# Nanobody design against a bacterial SCP2 domain

The target was a bacterial SCP2 sterol-binding domain-containing protein.

Target sequence: MDLTEVKQIIERLERDFNPEVAKDLDVVIQYHISGEDSGDYKIRIKDRTCKIDKGIHDSPNVTISMADKTWLGLFNNTVNPMLAFTTKKIKVKGDFSLAMNIQKIFTP

Starting nanobody, numbered sequentially rather than by an antibody scheme: QVQLVESGGGSVQPGGSLRLSCVVSGYTPNLVYRGWFRQVPGKGLEWVSGIFVRSGSTYYADSVKGRFTISQDNAKNTVYLQMNSLKPEDTAMYYCAAVYRDRRTGDYTAYWGKGTQVTVSS

Backbone model:
């Protein structure tokens, strides 16, 4: 039930991508994940499709940084995103409105 | 430099109402977000509600939807929380926070108030 690894987050995002919510999007979301299960992930959303790859994009629309345990907590409902943001557990650079809408984009 | 001061807390019976205010003083040229948070003794901090300054968009925790209303008066640098139909479970210290975008770094910085107590009991 609860997620324990970042790869499960990636699988969940791929599974739950909602093309209709994303129909007008042409964006790149960059994640920088720290901790034991660290990694850099870029999510390219265009033409109602989503592609998630490891790596760093040159010019993302938004960059979101957090610890692996924080990202897991968001999916396990043990971390509130606004509390995490205001206490700096989640850092956001760039298009803040896009960051606010990520949950909607990845809801089946 | 930046200070947040909450007011409007107090004691009220179940079903009653209170209006909290939070005034931000000091220079805040890129204020982005104002939020209300609460803490019950012995529990962690819980997000209650927030408003994005530029868009006016409002957000609420499920536990308060339909009962609480957040609003802002940007001319007075003030955010409000109208709390209606109060329940004993709403008893907590209420904090406001303000988030601005730091021009030098591009990072977001949060400032917190000292809190105002809300007590809901018979």
């Amino acid at each position: 039930m609860d997620l324990t690894e970042v790869k499960q987050i990636i699988e969940r995002l791929e599974r739950d991508f909602n093309p209709e919510v994303a129909k007008d999007l042409d964006v790149v979301i960059q994640y920088h994940i720290s901790g034991e299960d660290s990694g850099d992930y870029k999510i390219r959303i265009k033409d109602r499709t989503c592609k998630i790859d490891k790596g760093i994009h040159d010019s993302p629309n938004v960059t979101i940084s957090m610890a692996d345990k924080t990202w897991l907590g968001l999916f396990n409902n043990t971390v509130n995103p606004m509390l995490a943001f205001t206490t700096k557990k989640i850092k956001v650079k760039g298009d803040f409105s896009l960051a606010m809408n990520i949950q909607k984009i990845f809801t089946p | 430099q930046v200070q947040l001061v909450e007011s409007g807390g107090g004691s009220v019976q179940p079903g009653g109402s209170l209006r909290l205010s939070c005034v931000v003083s000091g220079y805040t040229p890129n204020l982005v977000y104002r939020g209300w948070f609460r803490q019950v003794p012995g529990k962690g901090l819980e997000w209650v509600s927030g408003i994005f300054v530029r868009s006016g968009s409002t957000y609420y925790a499920d536990s308060v939807k339909g009962r609480f209303t957040i609003s802002q008066d940007n001319a007075k640098n003030t955010v409000y929380l109208q709390m209606n139909s109060l329940k004993p479970e709403d008893t907590a210290m209420y904090y406001c926070a303000a988030v601005y975008r730091d021009r030098r770094t591009g990072d977001y910085t949060a400032y917190w108030g000292k809190g105002t107590q809300v007590t809901v009991s018979s």

All structures and binding effects described here are computed predictions, not experimental findings.

Mutant 1. Binding-wise, the tyrosine 108 to alanine mutant was predicted to be about unchanged, and the starting design remained the baseline. In CDR3, Tyr108 had rested against target Phe85, Val92 and Phe96. Alanine still touched both phenylalanines, and backbone hydrogen bonds formed from binder Ala108 to target Val92 and from binder Gly106 to target Gly94, perhaps offsetting the lost ring.

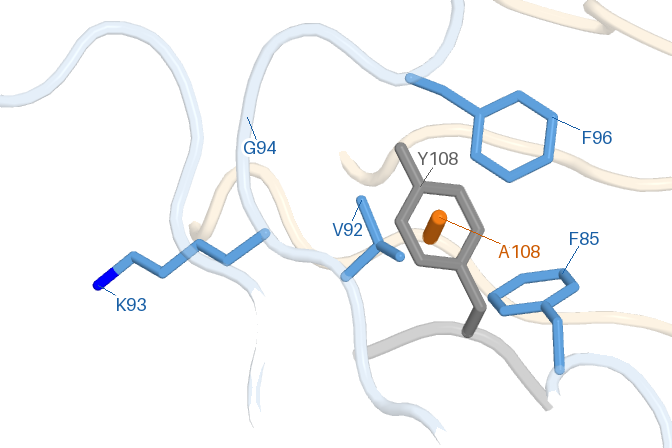
Tyrosine 108 to alanine, with the old side chain gray, the new one orange, and target residues including Phe85, Val92 and Phe96 blue. Here and below, any dashes link polar atoms that lie close in one sampled model; the text goes by what most predictions agree on, which may be fewer bonds.

Mutant 2. In our computational screen, tyrosine 108 to arginine was predicted to weaken binding and was not kept. No reliable pose emerged. A long, charged side chain probably suited the hydrophobic patch at target Phe85, Val92 and Phe96 poorly.

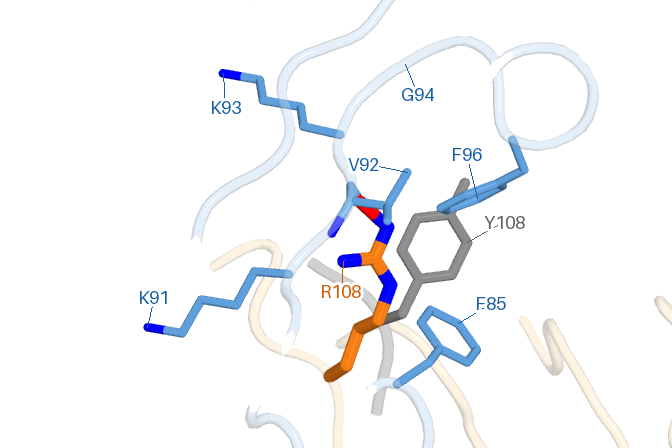
Tyrosine 108 to arginine near target Phe85, Val92 and Phe96.

Mutant 3. When phenylalanine 52 to leucine and aspartate 107 to glutamate were modeled together, the complex was stabilized, giving a new baseline. In CDR2, the smaller Leu52 kept contact with target Phe96 and traded Met100 for Ser97, while binder Tyr33 gained target Phe96 and Met100. In CDR3, the longer Glu107 shifted a salt bridge from target Lys93 to Lys91. Neither replacement could be credited alone.

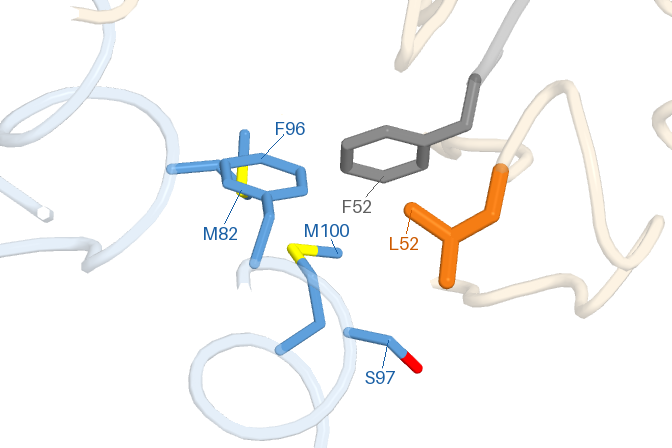
Phenylalanine 52 to leucine near target Phe96, Ser97 and Met100.

Mutant 4. The predicted interaction between the target and the threonine 109 to aspartate mutant benefited, and this became the baseline. Thr109 in CDR3 had only grazed target Lys88, whereas aspartate formed a salt bridge with it. Binder Val99 also gained contact with target Phe96. Either the charge pair or the added packing may have helped in this background.

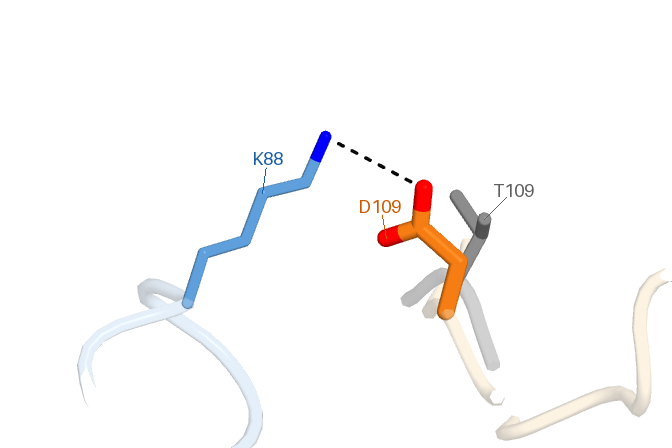
Threonine 109 to aspartate beside target Lys88.

Mutant 5. With tyrosine 59 to glycine and tyrosine 108 to leucine, the binder was expected to bind much less tightly, and both were dropped. Glycine gave up the packing of CDR2 Tyr59 against target Met100 and its hydrogen bond to Asn101. Leu108 kept the hydrophobic contacts and paired with the backbone of target Val92, but lost tyrosine's hydrogen bond to Gly94. Either replacement could have been responsible.

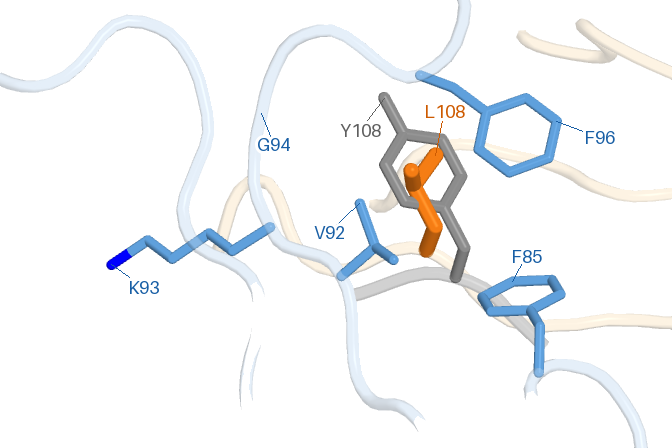
Tyrosine 108 to leucine near target Phe85, Val92, Gly94 and Phe96.

Mutant 6. Binding-wise, the tyrosine 108 to asparagine mutant was predicted to be greatly improved, and it became the baseline. Asn108 still touched target Phe85 and Phe96. Its amide hydrogen-bonded to the backbone of target Val92 and Gly94, and its own backbone paired with Val92. Binder Arg101 and Gly106 also bonded to the Gly94 backbone, though binder Leu52 left Phe96. A short, neutral amide apparently let CDR3 fasten along the edge of the target's strand and the following loop.

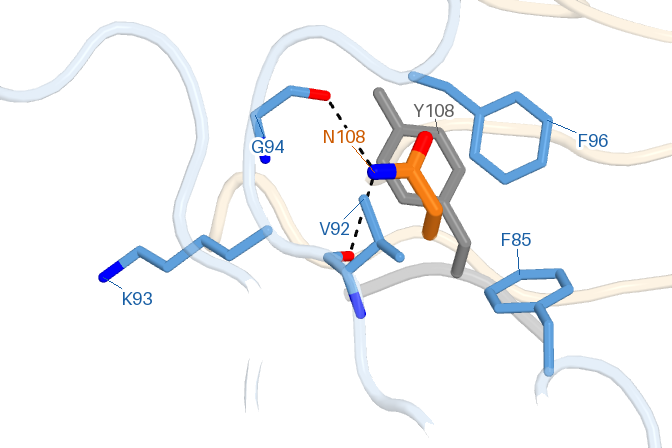
Tyrosine 108 to asparagine near target Phe85, Val92, Gly94 and Phe96.

Mutant 7. In our computational screen, arginine 104 to glutamate was predicted to leave binding about unchanged, so the baseline stood. Neither side chain at this CDR3 position made lasting contact with the target, which probably explained why reversing the charge mattered little.

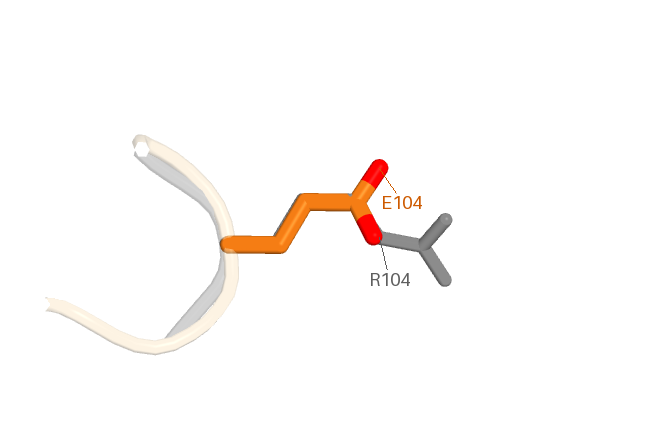
Arginine 104 to glutamate, with no target residue close enough to draw.

Mutant 8. When asparagine 108 to glutamate was modeled, the complex was strongly destabilized, and the replacement was discarded. Glu108 touched target Phe85 and Val92 but made none of asparagine's hydrogen bonds. Binder Val32, Tyr33 and Tyr59 also lost interactions. A carboxylate cannot donate hydrogen bonds to backbone carbonyls, and was probably costly to bury here.

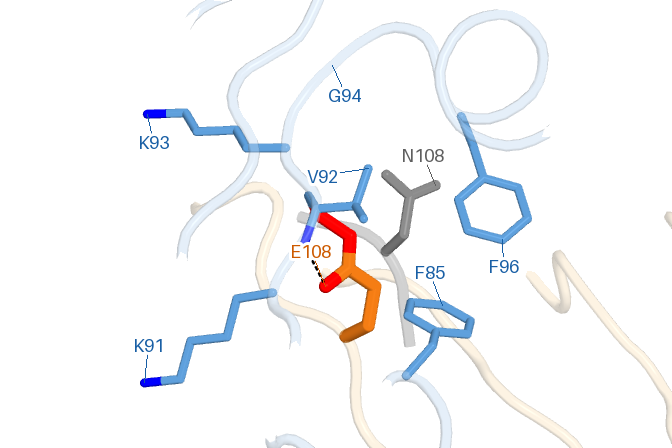
Asparagine 108 to glutamate near target Phe85, Val92 and Gly94.

Mutant 9. The predicted interaction between the target and the proline 29 to isoleucine mutant was essentially unaffected, and the baseline was retained. This CDR1 position stayed clear of the target with either residue. A new contact between binder Ala110 and target Thr86 brought no evident gain.

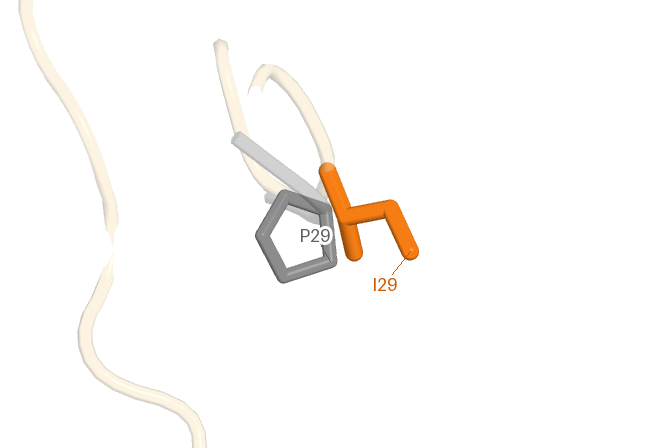
Proline 29 to isoleucine, with no target residue near enough to show.

Mutant 10. With tyrosine 59 to glutamate and asparagine 108 to aspartate, the binder was expected to bind far less tightly, and neither was kept. The complex could not be modeled with confidence. Tyr59 had lain against target Met100 and Lys104 and bonded to Asn101, while Asp108 lacked the donor group of asparagine's amide. Both replacements put charge beside hydrophobic surface, and their effects could not be separated.

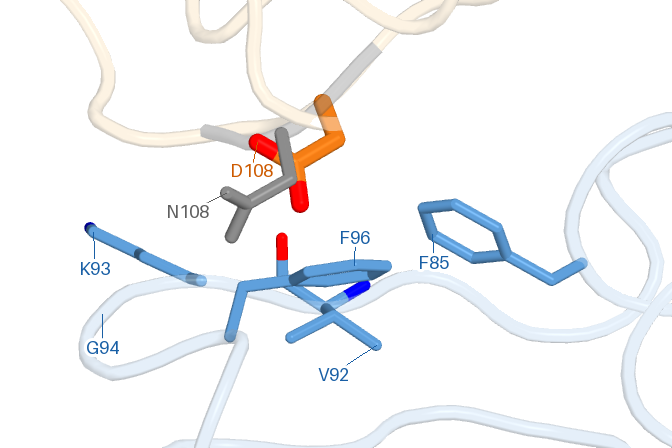
Asparagine 108 to aspartate near target Phe85, Val92 and Gly94.

Mutant 11. Binding-wise, the mutant combining leucine 52 to phenylalanine and serine 57 to arginine was predicted to be severely impaired and was set aside. Phe52 added target Phe96 to leucine's contacts with Ser97 and Met100. Arg57, also in CDR2, brushed target Asn101 where serine had made no lasting contact. These contacts did not explain the loss or show which replacement caused it.

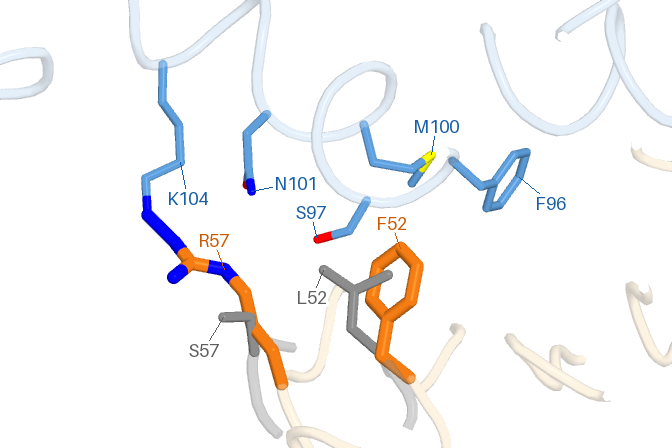
Leucine 52 to phenylalanine and serine 57 to arginine near target Phe96, Ser97, Met100 and Asn101.

Mutant 12. In our computational screen, tyrosine 33 to arginine was predicted to weaken binding sharply, leaving the baseline in place. Tyr33 in CDR1 had nestled among target Met82, Phe96 and Met100, and the mutant had no dependable pose. That nonpolar cluster probably favored a ring over a charged group.

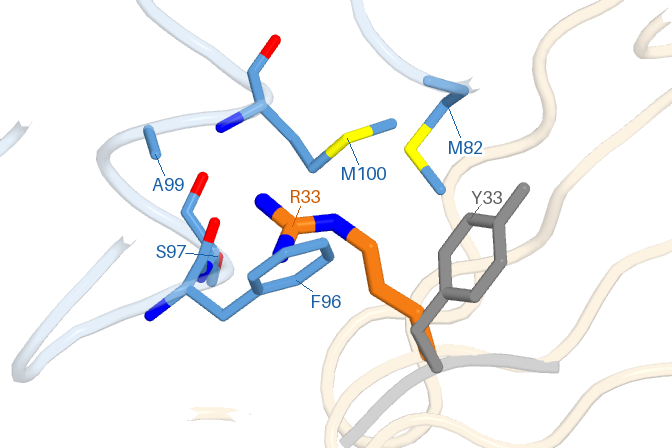
Tyrosine 33 to arginine, laid onto the earlier design's pose, near target Met82, Phe96 and Met100.

Mutant 13. When arginine 101 to lysine and aspartate 109 to tyrosine were modeled together, the complex was largely unaffected, and the baseline stayed. In CDR3, Lys101 still touched target Gly94 but lost arginine's hydrogen bond to it. Tyr109 gave up the salt bridge to target Lys88 and only skimmed Phe85. Neither bond appeared essential, although new contacts from binder Glu107 to target Lys93 and binder Ala110 to target Thr86 may have compensated.

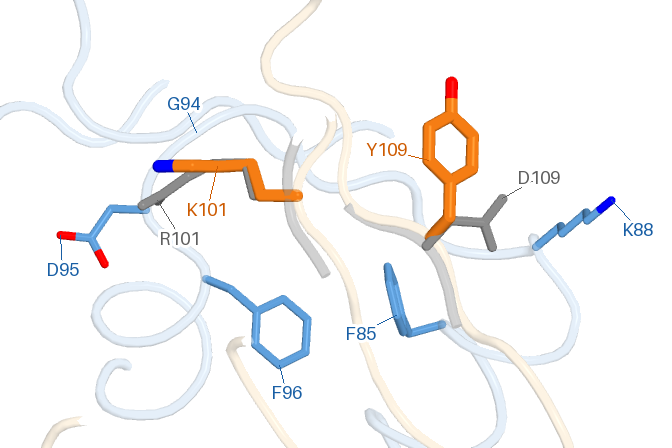
Arginine 101 to lysine and aspartate 109 to tyrosine near target Phe85, Lys88 and Gly94.

Mutant 14. The predicted interaction between the target and the asparagine 108 to phenylalanine mutant suffered badly, and it was not adopted. The ring lay against target Phe85, Val92, Lys93 and Phe96, and the backbone pairing with Val92 survived. However, the amide's hydrogen bonds disappeared, and binder Arg101 left target Gly94. Broader packing apparently could not replace that polar network.

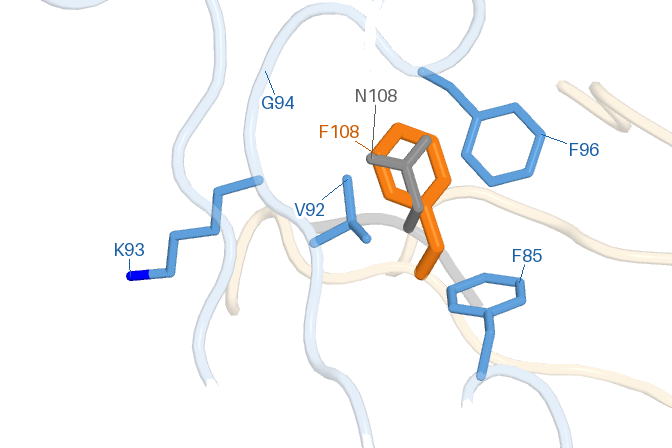
Asparagine 108 to phenylalanine near target Phe85, Val92, Lys93 and Phe96.

Mutant 15. With tyrosine 33 to aspartate, the binder was expected to bind much less tightly, so tyrosine stayed. As with arginine, no trustworthy pose was found. Target Met82, Phe96 and Met100 seemed to tolerate neither charge in place of the ring.

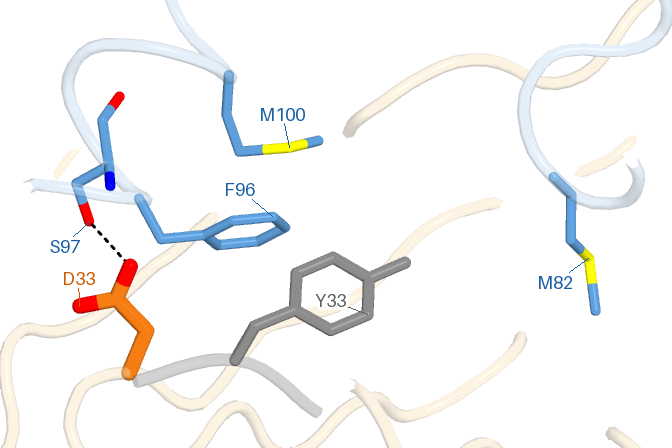
Tyrosine 33 to aspartate near target Met82, Phe96 and Met100.

Mutant 16. Binding-wise, the aspartate 109 to serine mutant was predicted to be about unchanged, and aspartate was retained. Serine lost the salt bridge to target Lys88 and only grazed Phe85, while binder Ala110 gained target Thr86. Despite the earlier gain from aspartate, the bridge seemed dispensable once binder Asn108 was present.

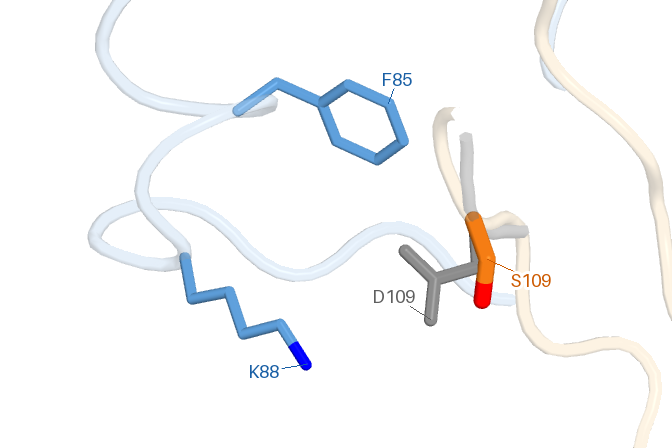
Aspartate 109 to serine near target Phe85 and Lys88.

Mutant 17. In our computational screen, asparagine 108 to threonine was predicted to weaken binding greatly and was not kept. Thr108 preserved contact with target Phe85 and the hydrogen bonds to Val92, but lost Phe96 and the bond to Gly94. Binder Arg101 also lost its bond to Gly94. Being small and polar was apparently insufficient without the amide's reach.

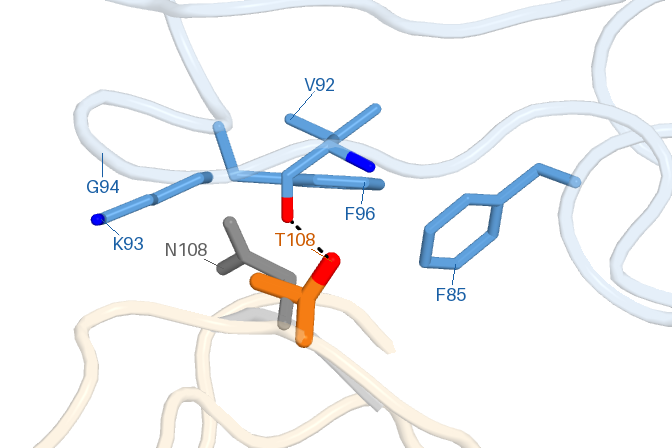
Asparagine 108 to threonine near target Phe85, Val92, Gly94 and Phe96.

The best design overall was mutant 6, which had a confidently modeled interface and was predicted to bind far better than the start. It carried phenylalanine 52 to leucine, aspartate 107 to glutamate, tyrosine 108 to asparagine and threonine 109 to aspartate.

Final sequence: QVQLVESGGGSVQPGGSLRLSCVVSGYTPNLVYRGWFRQVPGKGLEWVSGILVRSGSTYYADSVKGRFTISQDNAKNTVYLQMNSLKPEDTAMYYCAAVYRDRRTGENDAYWGKGTQVTVSS

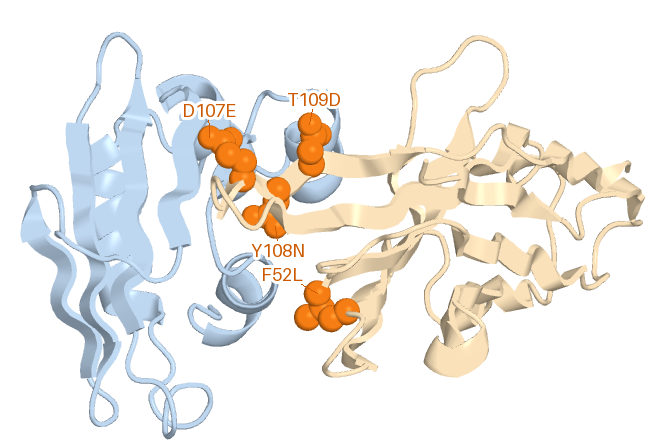
The whole final complex, with the target pale blue, the binder pale orange and the side chains that differ from the start as orange spheres.

The predictions favored a binder that covered the target's hydrophobic face while hydrogen-bonding to the backbone of target Val92 and Gly94. Asparagine at binder position 108 did this best, supported by binder Arg101 and Gly106. Binder Tyr33 supplied a ring against target Met82, Phe96 and Met100. Binder Leu52 and Tyr59 were worth keeping against the helix bearing target Met100, though they were only varied alongside other replacements. Binder Val32 and Val99, with framework Phe37, Leu45, Trp47 and Trp112, completed the nonpolar cover but were never varied.

An acid at binder position 109, facing target Lys88, helped early but appeared optional later, and binder positions 29 and 104 tolerated the replacements tried. The predictions argued against charge at binder positions 33 and 108, and against trading the Asn108 amide for a bulky ring or a shorter hydroxyl side chain.